The target was a carrier domain-containing protein from Actinomycetes.

Target sequence: MLNDAHITDIVTSAIIDLLGDLHDEHDDIPLDATFAEVGLNSLMLARLVIALETEVGVDPFTGDRSIVDVHTVRELVAVYAEVAGDEQSAALAR

Starting binder sequence: PSPRDRRRRARIEAIADAVWDAHPELARRSGFTRREFRDTLADLGMEAGLSDRRVIELARMVLAL

Modelled complex:
Amino acid sequence: MLNDAHITDIVTSAIIDLLGDLHDEHDDIPLDATFAEVGLNSLMLARLVIALETEVGVDPFTGDRSIVDVHTVRELVAVYAEVAGDEQSAALAR
Amino acid sequence: PSPRDRRRRARIEAIADAVWDAHPELARRSGFTRREFRDTLADLGMEAGLSDRRVIELARMVLAL
Repeated sequence: MLNDAHITDIVTSAIIDLLGDLHDEHDDIPLDATFAEVGLNSLMLARLVIALETEVGVDPFTGDRSIVDVHTVRELVAVYAEVAGDEQSAALAR
Repeated sequence: PSPRDRRRRARIEAIADAVWDAHPELARRSGFTRREFRDTLADLGMEAGLSDRRVIELARMVLAL
């Protein structure tokens, strides 16, 4: 079962993996930072989206939702949590 | 790398180049070189086994950001 805390861990761990040696292991990823502020460019964001699709099991960017409208780490977590929660609710209603 | 892998990578590179060339203003604003864009999309497409459609979508997304 995926909850907000679990998705936050998945997202922040994936960002840490992308940053590699640039990330200080003593610093948390600031959730209210923009992607640029944490050091992610758009090519790294493409890699992140693919990694999160695999790890969370959903793709929130298939319709009229665009990553261009997501600016912070917290917003990214919220998008994945919302979509993952919707799929879980649909599964339970069956 | 196998001949099949070389052909697939070349096709992904061609897709990235085509998207880049189709959006000159976005490419200029992106701050990337053509080579960075092409090579990174090709690496990702091979690593993740992306379809042509997915490569196009990601290339457009990268330039839109």

Nothing was measured in the laboratory, and every structure and outcome described here was a computational prediction.

## Trial 1: position 52

The first mutation changed aspartate 52 to glutamate, at a site in the binder's fourth helix that had no stable contact with the target. Predicted binding was improved, and this variant became the parent sequence. Glu52 made no lasting contact either, and the binder's Leu65 lost touch with target Ile67. The contacts did not explain the gain, although glutamate's greater preference for helices may have contributed.

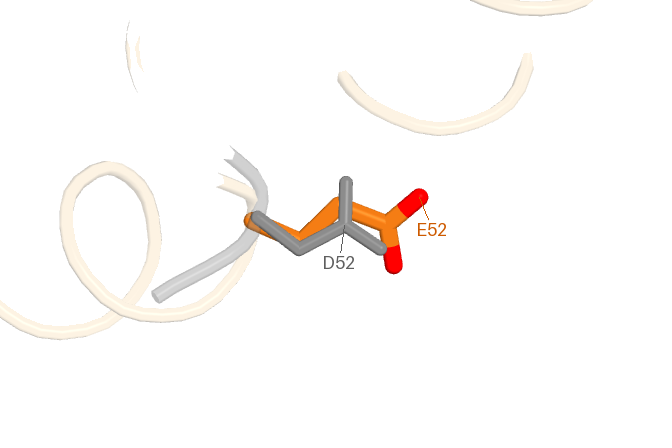
Aspartate 52 to glutamate, with the old side chain gray and the new one orange; target residues, blue in the close-ups, are too distant to appear here. Throughout, dashed lines are the polar contacts of just the one model drawn; the text goes by what most predictions agree on, which may be fewer bonds.

## Trial 2: position 57

Glutamate 57, also in the fourth helix and without a persistent target contact, was changed to arginine. The mutation was expected to hurt badly. The binder could no longer be placed reliably on the target. No lost contact accounted for this, but the charge reversal may have destabilized a helix that already carried several arginines.

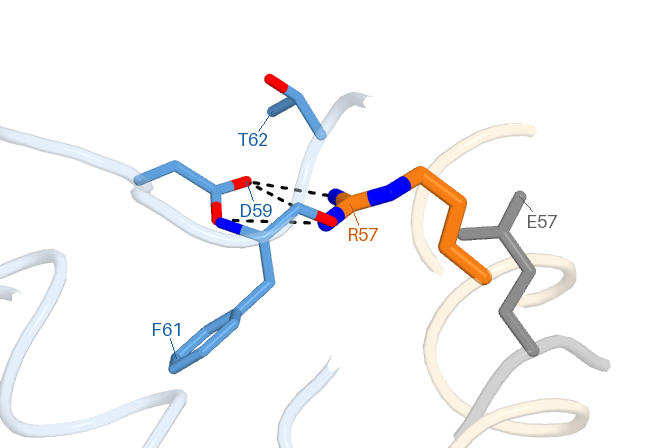
Glutamate 57 to arginine, with target Asp59, Phe61 and Thr62.

## Trial 3: position 48

In the binder's third helix, alanine 48 only grazed target Ile50. Changing it to arginine gave a design that was inferior by the score. Arg48 lay more fully against Ile50, and the binder's Leu65 regained target Ile67, so added contact was evidently not enough. One possible cost was a positive charge placed near the target's Arg47.

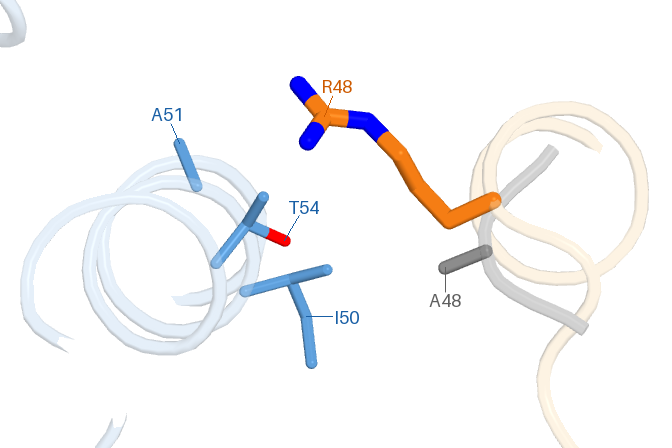
Alanine 48 to arginine, with target Ile50, Ala51 and Thr54.

## Trial 4: position 61

This trial changed methionine 61 to phenylalanine. From the binder's fourth helix, the methionine had rested against target Ala46 and Ile67. Predicted binding was greatly reduced. The ring kept both partners and also reached target Leu45 and Val68, while the binder's Leu65 lost its own contact with Val68. A rigid ring probably crowded its neighbor in a space that flexible methionine had been able to share.

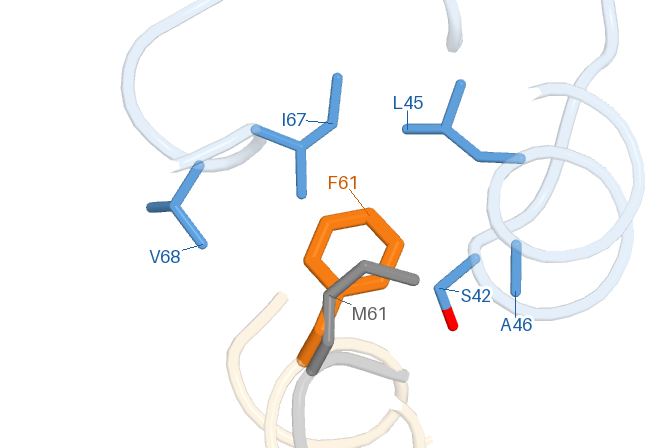
Methionine 61 to phenylalanine, with target Ser42, Leu45, Ala46, Ile67 and Val68.

## Trial 5: position 54

Arginine 54, in the binder's fourth helix, formed salt bridges with target Glu53 and Asp59. It was changed to glutamine, and the result was far inferior by the score. The prediction gave no dependable arrangement of the two proteins. Glutamine can donate hydrogen bonds but has no charge, so the likely cause was the loss of a positive partner for the two carboxylates.

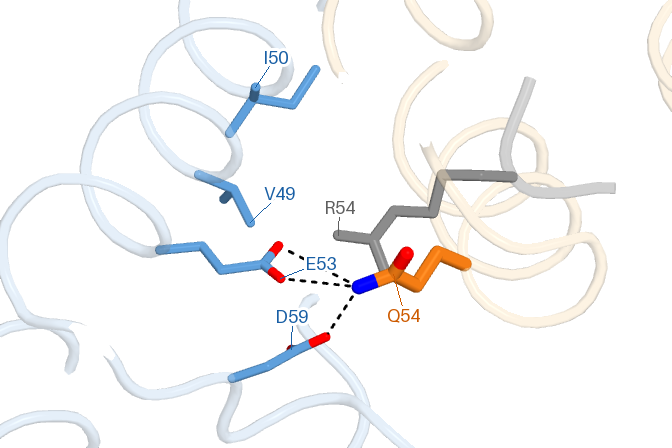
Arginine 54 to glutamine, with target Val49, Ile50, Glu53 and Asp59.

## Trial 6: position 54

The next mutation changed arginine 54 to phenylalanine, putting an aromatic ring in place of the group that bridged target Glu53 and Asp59. This was expected to hurt severely, and the binder's position again became uncertain. With both a polar and a nonpolar neutral side chain faring poorly, charge appeared to be what the site required.

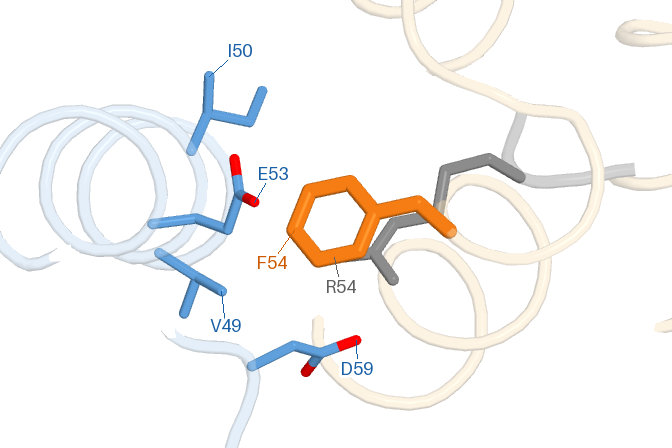
Arginine 54 to phenylalanine, with target Val49, Ile50, Glu53 and Asp59.

## Trial 7: position 37

Phenylalanine 37, in the binder's third helix, made only glancing contact with target Leu43. When it was changed to isoleucine, predicted binding was essentially unchanged, and the parent sequence was retained. Ile37 sat more closely against Leu43 to no evident benefit. This peripheral site seemed to accept either hydrophobic shape.

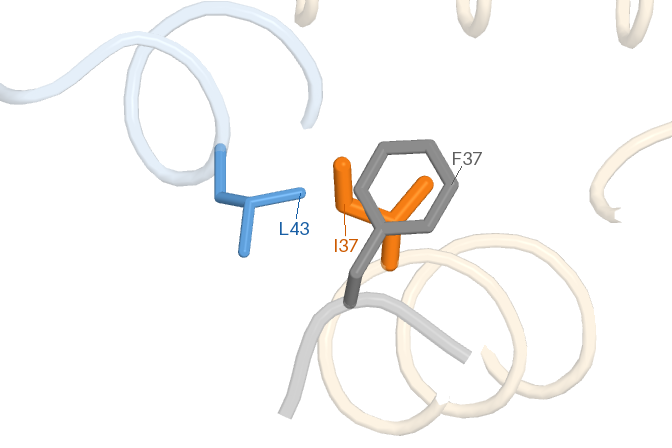
Phenylalanine 37 to isoleucine, with target Leu43.

## Trial 8: position 47

The binder's glutamate 47, which formed a salt bridge from the third helix to the target's Arg47, was changed to aspartate. Predicted binding was reduced. Asp47 had no consistent target partner, and renewed contact between binder Leu65 and target Ile67 did not compensate. Aspartate carries the same charge on a chain one methylene shorter, which probably left it unable to reach the arginine.

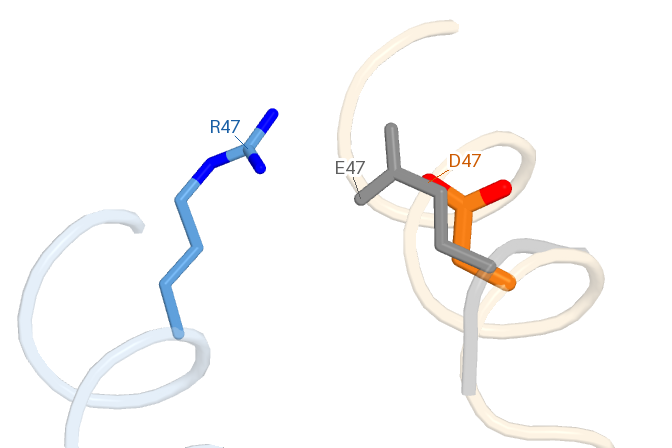
Binder glutamate 47 to aspartate, with target Arg47.

## Trial 9: position 62

Here the mutation was valine 62 to proline, near the end of the binder's fourth helix. The valine had touched target Ser42 and Leu43 and made a backbone hydrogen bond to Ser42. By the score, the variant was much inferior. No trustworthy complex emerged. Proline lacks an amide hydrogen and distorts helices, so it may have spoiled a close fit involving both backbone and side chain.

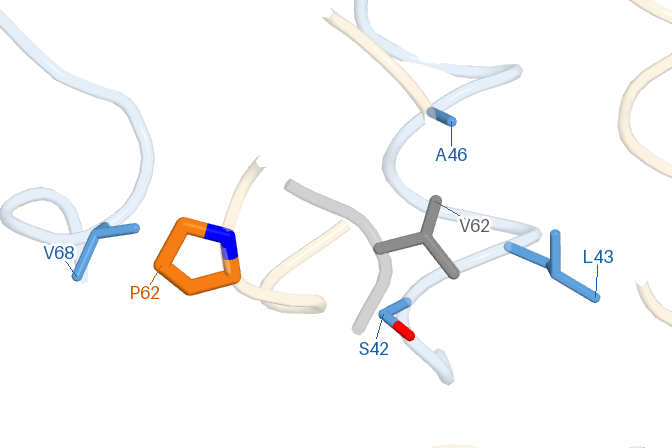
Valine 62 to proline, overlaid on the parent's pose, with target Ser42, Leu43, Ala46 and Val68.

## Trial 10: position 32

In a binder loop, phenylalanine 32 lay against target Asn41 and Leu43. Its mutation to aspartate was expected to hurt. Asp32 kept only the Leu43 contact, and the backbone hydrogen bond from binder Val62 to target Ser42 disappeared. A small, charged side chain presumably covered this surface less well than a flat ring, unsettling the neighboring interaction too.

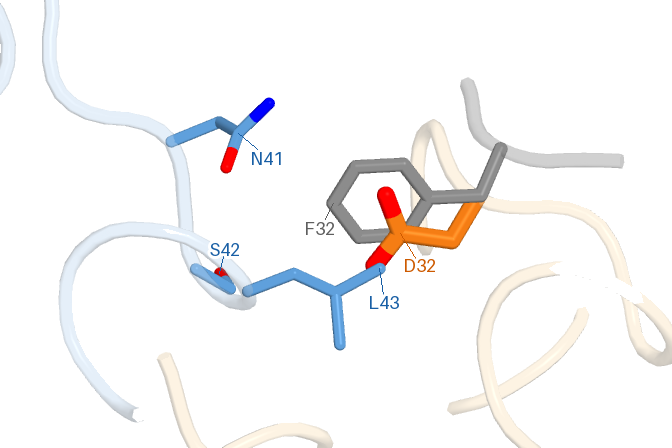
Phenylalanine 32 to aspartate, with target Asn41, Ser42 and Leu43.

## Trial 11: position 62

Valine 62 was next changed to leucine, adding one carbon to the binder residue that met target Ser42 and Leu43 and hydrogen-bonded to Ser42 through its backbone. Predicted binding was sharply reduced, and the model could not settle on a docking position. Because leucine is hydrophobic and suits helices, the likelier problem was shape, with too little room for a longer side chain.

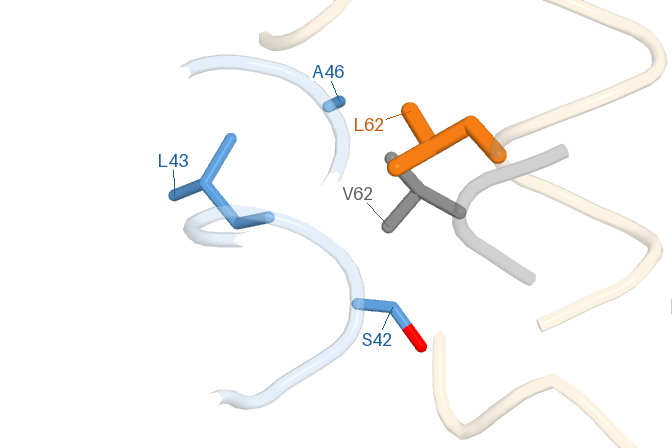
Valine 62 to leucine, with target Ser42, Leu43 and Ala46.

## Trial 12: position 58

Leucine 58, which extended from the binder's fourth helix onto target Ile50, was changed to lysine. The mutation was expected to hurt a great deal. Where the binder sat could no longer be predicted with confidence. Lysine probably brought a charge into a nonpolar patch, where shedding water is costly, while removing a well-matched hydrophobic partner for Ile50.

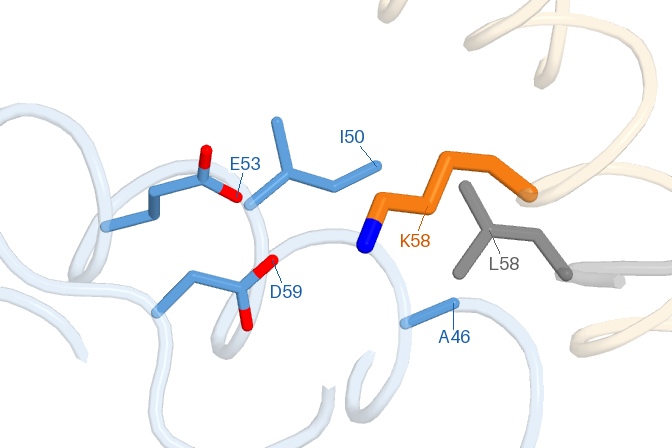
Leucine 58 to lysine, with target Ala46, Ile50, Glu53 and Asp59.

## Trial 13: position 44

From the binder's third helix, leucine 44 spanned target Ala46, Arg47 and Ile50. Changing it to valine left the design far inferior by the score, without a well-defined binding mode. Valine is shorter, branches closer to the backbone and is less favorable in a helix. It may have left a gap near the center of the interface.

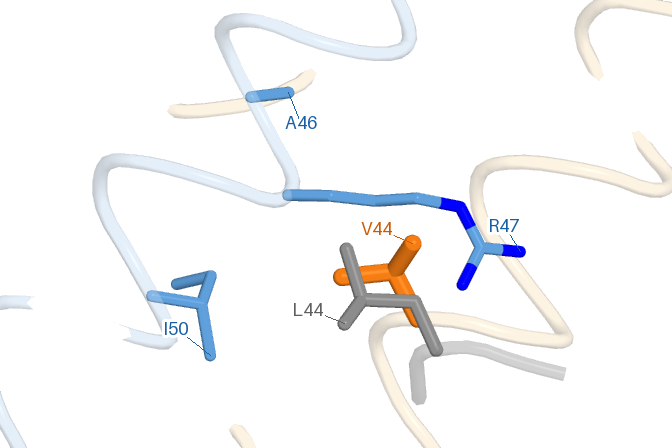
Leucine 44 to valine, with target Ala46, Arg47 and Ile50.

## Trial 14: position 36

This trial changed glutamate 36 to arginine, at a site in the binder's third helix that just brushed target Leu43. Predicted binding was reduced by a wide margin, and the modelled complex was unreliable. So light a contact hardly explained the loss. The glutamate may instead have been balancing the binder's nearby arginines.

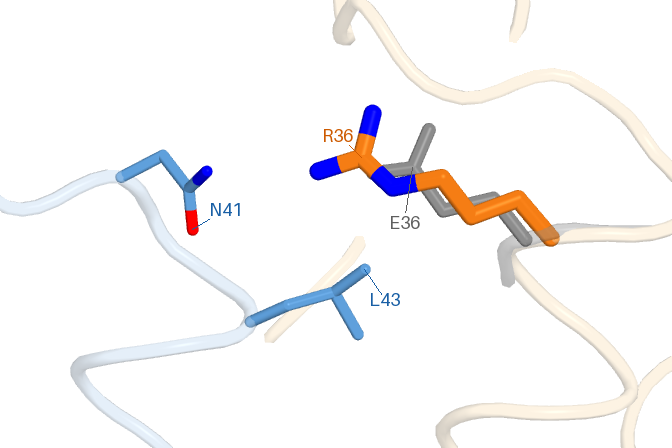
Glutamate 36 to arginine, overlaid on the parent's pose, with target Asn41 and Leu43.

## Trial 15: position 54

The binder's arginine 54, partner to target Glu53 and Asp59, was changed to lysine. The variant was superior by the score and became the parent sequence, carrying Glu52 with it. Lys54 preserved both salt bridges, and binder Leu65 again touched target Ile67. That contact had also returned in inferior designs, so it was a weak explanation. The result supported a need for positive charge, and lysine's compact tip may simply have fitted the acidic pair better.

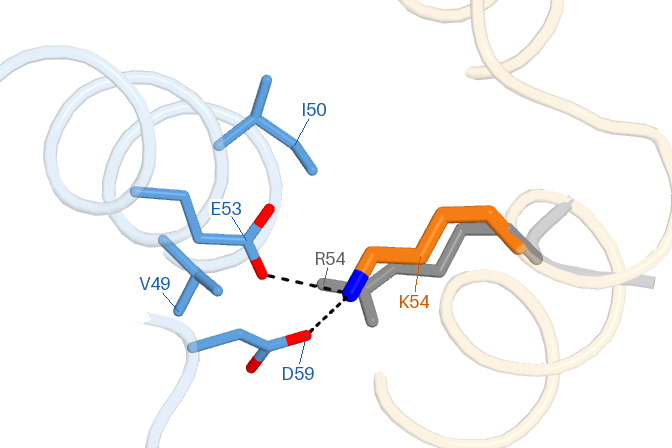
Arginine 54 to lysine, with target Val49, Ile50, Glu53 and Asp59.

## Trial 16: position 32

Phenylalanine 32, the binder loop residue covering target Asn41 and Leu43, was changed to histidine. This was expected to help, and the mutation joined Glu52 and Lys54 in the parent sequence. His32 retained both contacts and added a hydrogen bond to target Ser42. Unlike aspartate, histidine kept a flat ring, and its nitrogens probably suited this partly polar surface better than phenylalanine's carbons did.

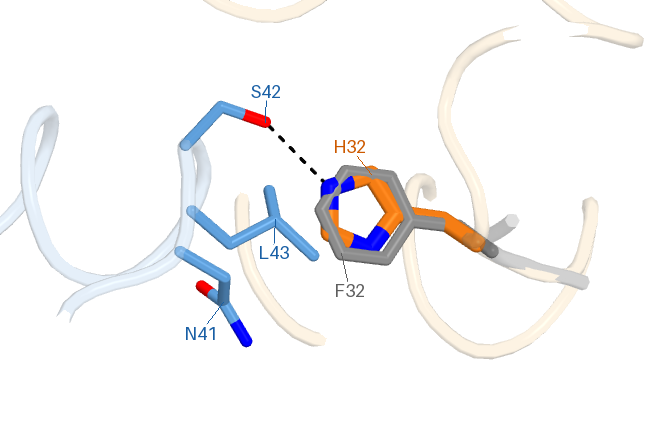
Phenylalanine 32 to histidine, with target Asn41, Ser42 and Leu43.

## Trial 17: position 40

Threonine 40, which sat against target Leu43 from the binder's third helix, was changed to leucine. Predicted binding was strongly reduced. Leu40 made only faint contact with Leu43, and binder His32 lost all its interactions with target Asn41, Ser42 and Leu43. Binder Ala48 and Met61 gained contacts with target Ile50 and Val49, respectively. This pattern suggested that the larger side chain had tipped the binder, lifting its loop off the target.

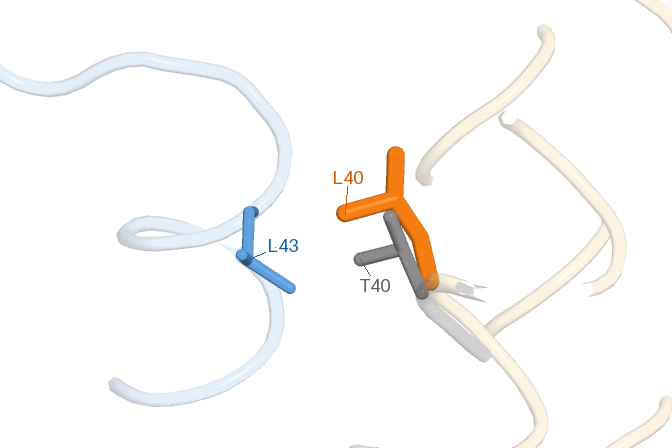
Threonine 40 to leucine, with the parent binder overlaid on the new pose and target Leu43 drawn.

## Trial 18: position 50

The binder's leucine 50, in the loop between its third and fourth helices, rested on the target's Ile50. Mutating it to tryptophan was expected to hurt heavily. The prediction offered no credible placement for the variant. The broad indole ring was probably too bulky for the space between the loop and the target.

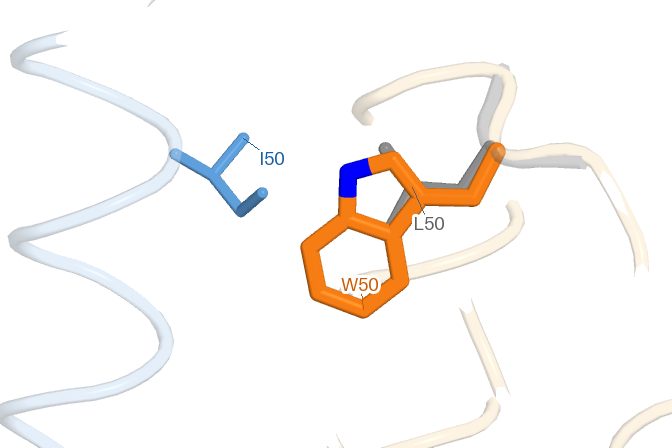
Binder leucine 50 to tryptophan, overlaid on the parent's pose, with target Ile50.

## The final design

The best design came from trial 16 and combined aspartate 52 to glutamate, arginine 54 to lysine and phenylalanine 32 to histidine. It was far superior to the starting binder by the score, and its interface was predicted with confidence.

Final binder sequence: PSPRDRRRRARIEAIADAVWDAHPELARRSGHTRREFRDTLADLGMEAGLSERKVIELARMVLAL

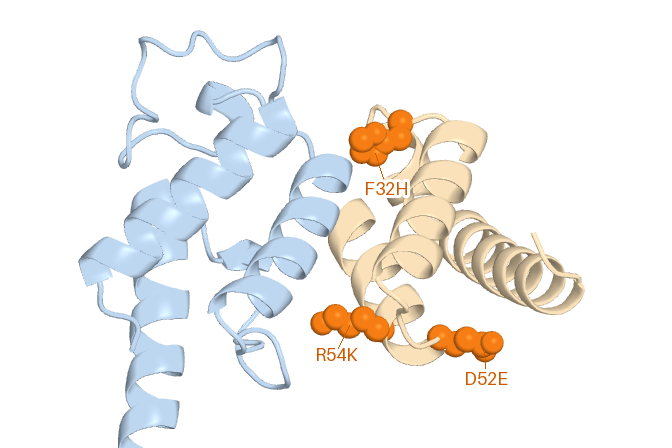
The final complex, with the target pale blue, the binder pale orange and the side chains that differ from the start shown as orange spheres.

The predictions favored a closely fitted, largely hydrophobic cover over the target helix running from Ser42 to Ile50. On the binder, this meant leucines at 44, 50 and 58 around target Ile50, flexible Met61 against target Ala46 and Ile67, and compact Thr40 and Val62 beside target Leu43. Binder Leu65, which was never varied, extended the cover to target Leu45, Ile67 and Val68.

Around that core, the predictions favored three polar interactions: a positive side chain at binder position 54, preferably lysine, for target Glu53 and Asp59; a full-length glutamate at 47 for target Arg47; and a histidine ring at 32 that could hydrogen-bond to target Ser42. Glutamate was also preferred to aspartate at 52, away from the target.

Among the binder mutations tried, the predictions disfavored added bulk at 40, 50, 61 and 62, shorter side chains at 44 and 47, proline at 62, aspartate at 32, neutral residues at 54, and new positive charges at 36, 48, 57 and 58. Extra contact alone was a poor guide, and the designs predicted to bind best preserved the fit of the core while refining its edges.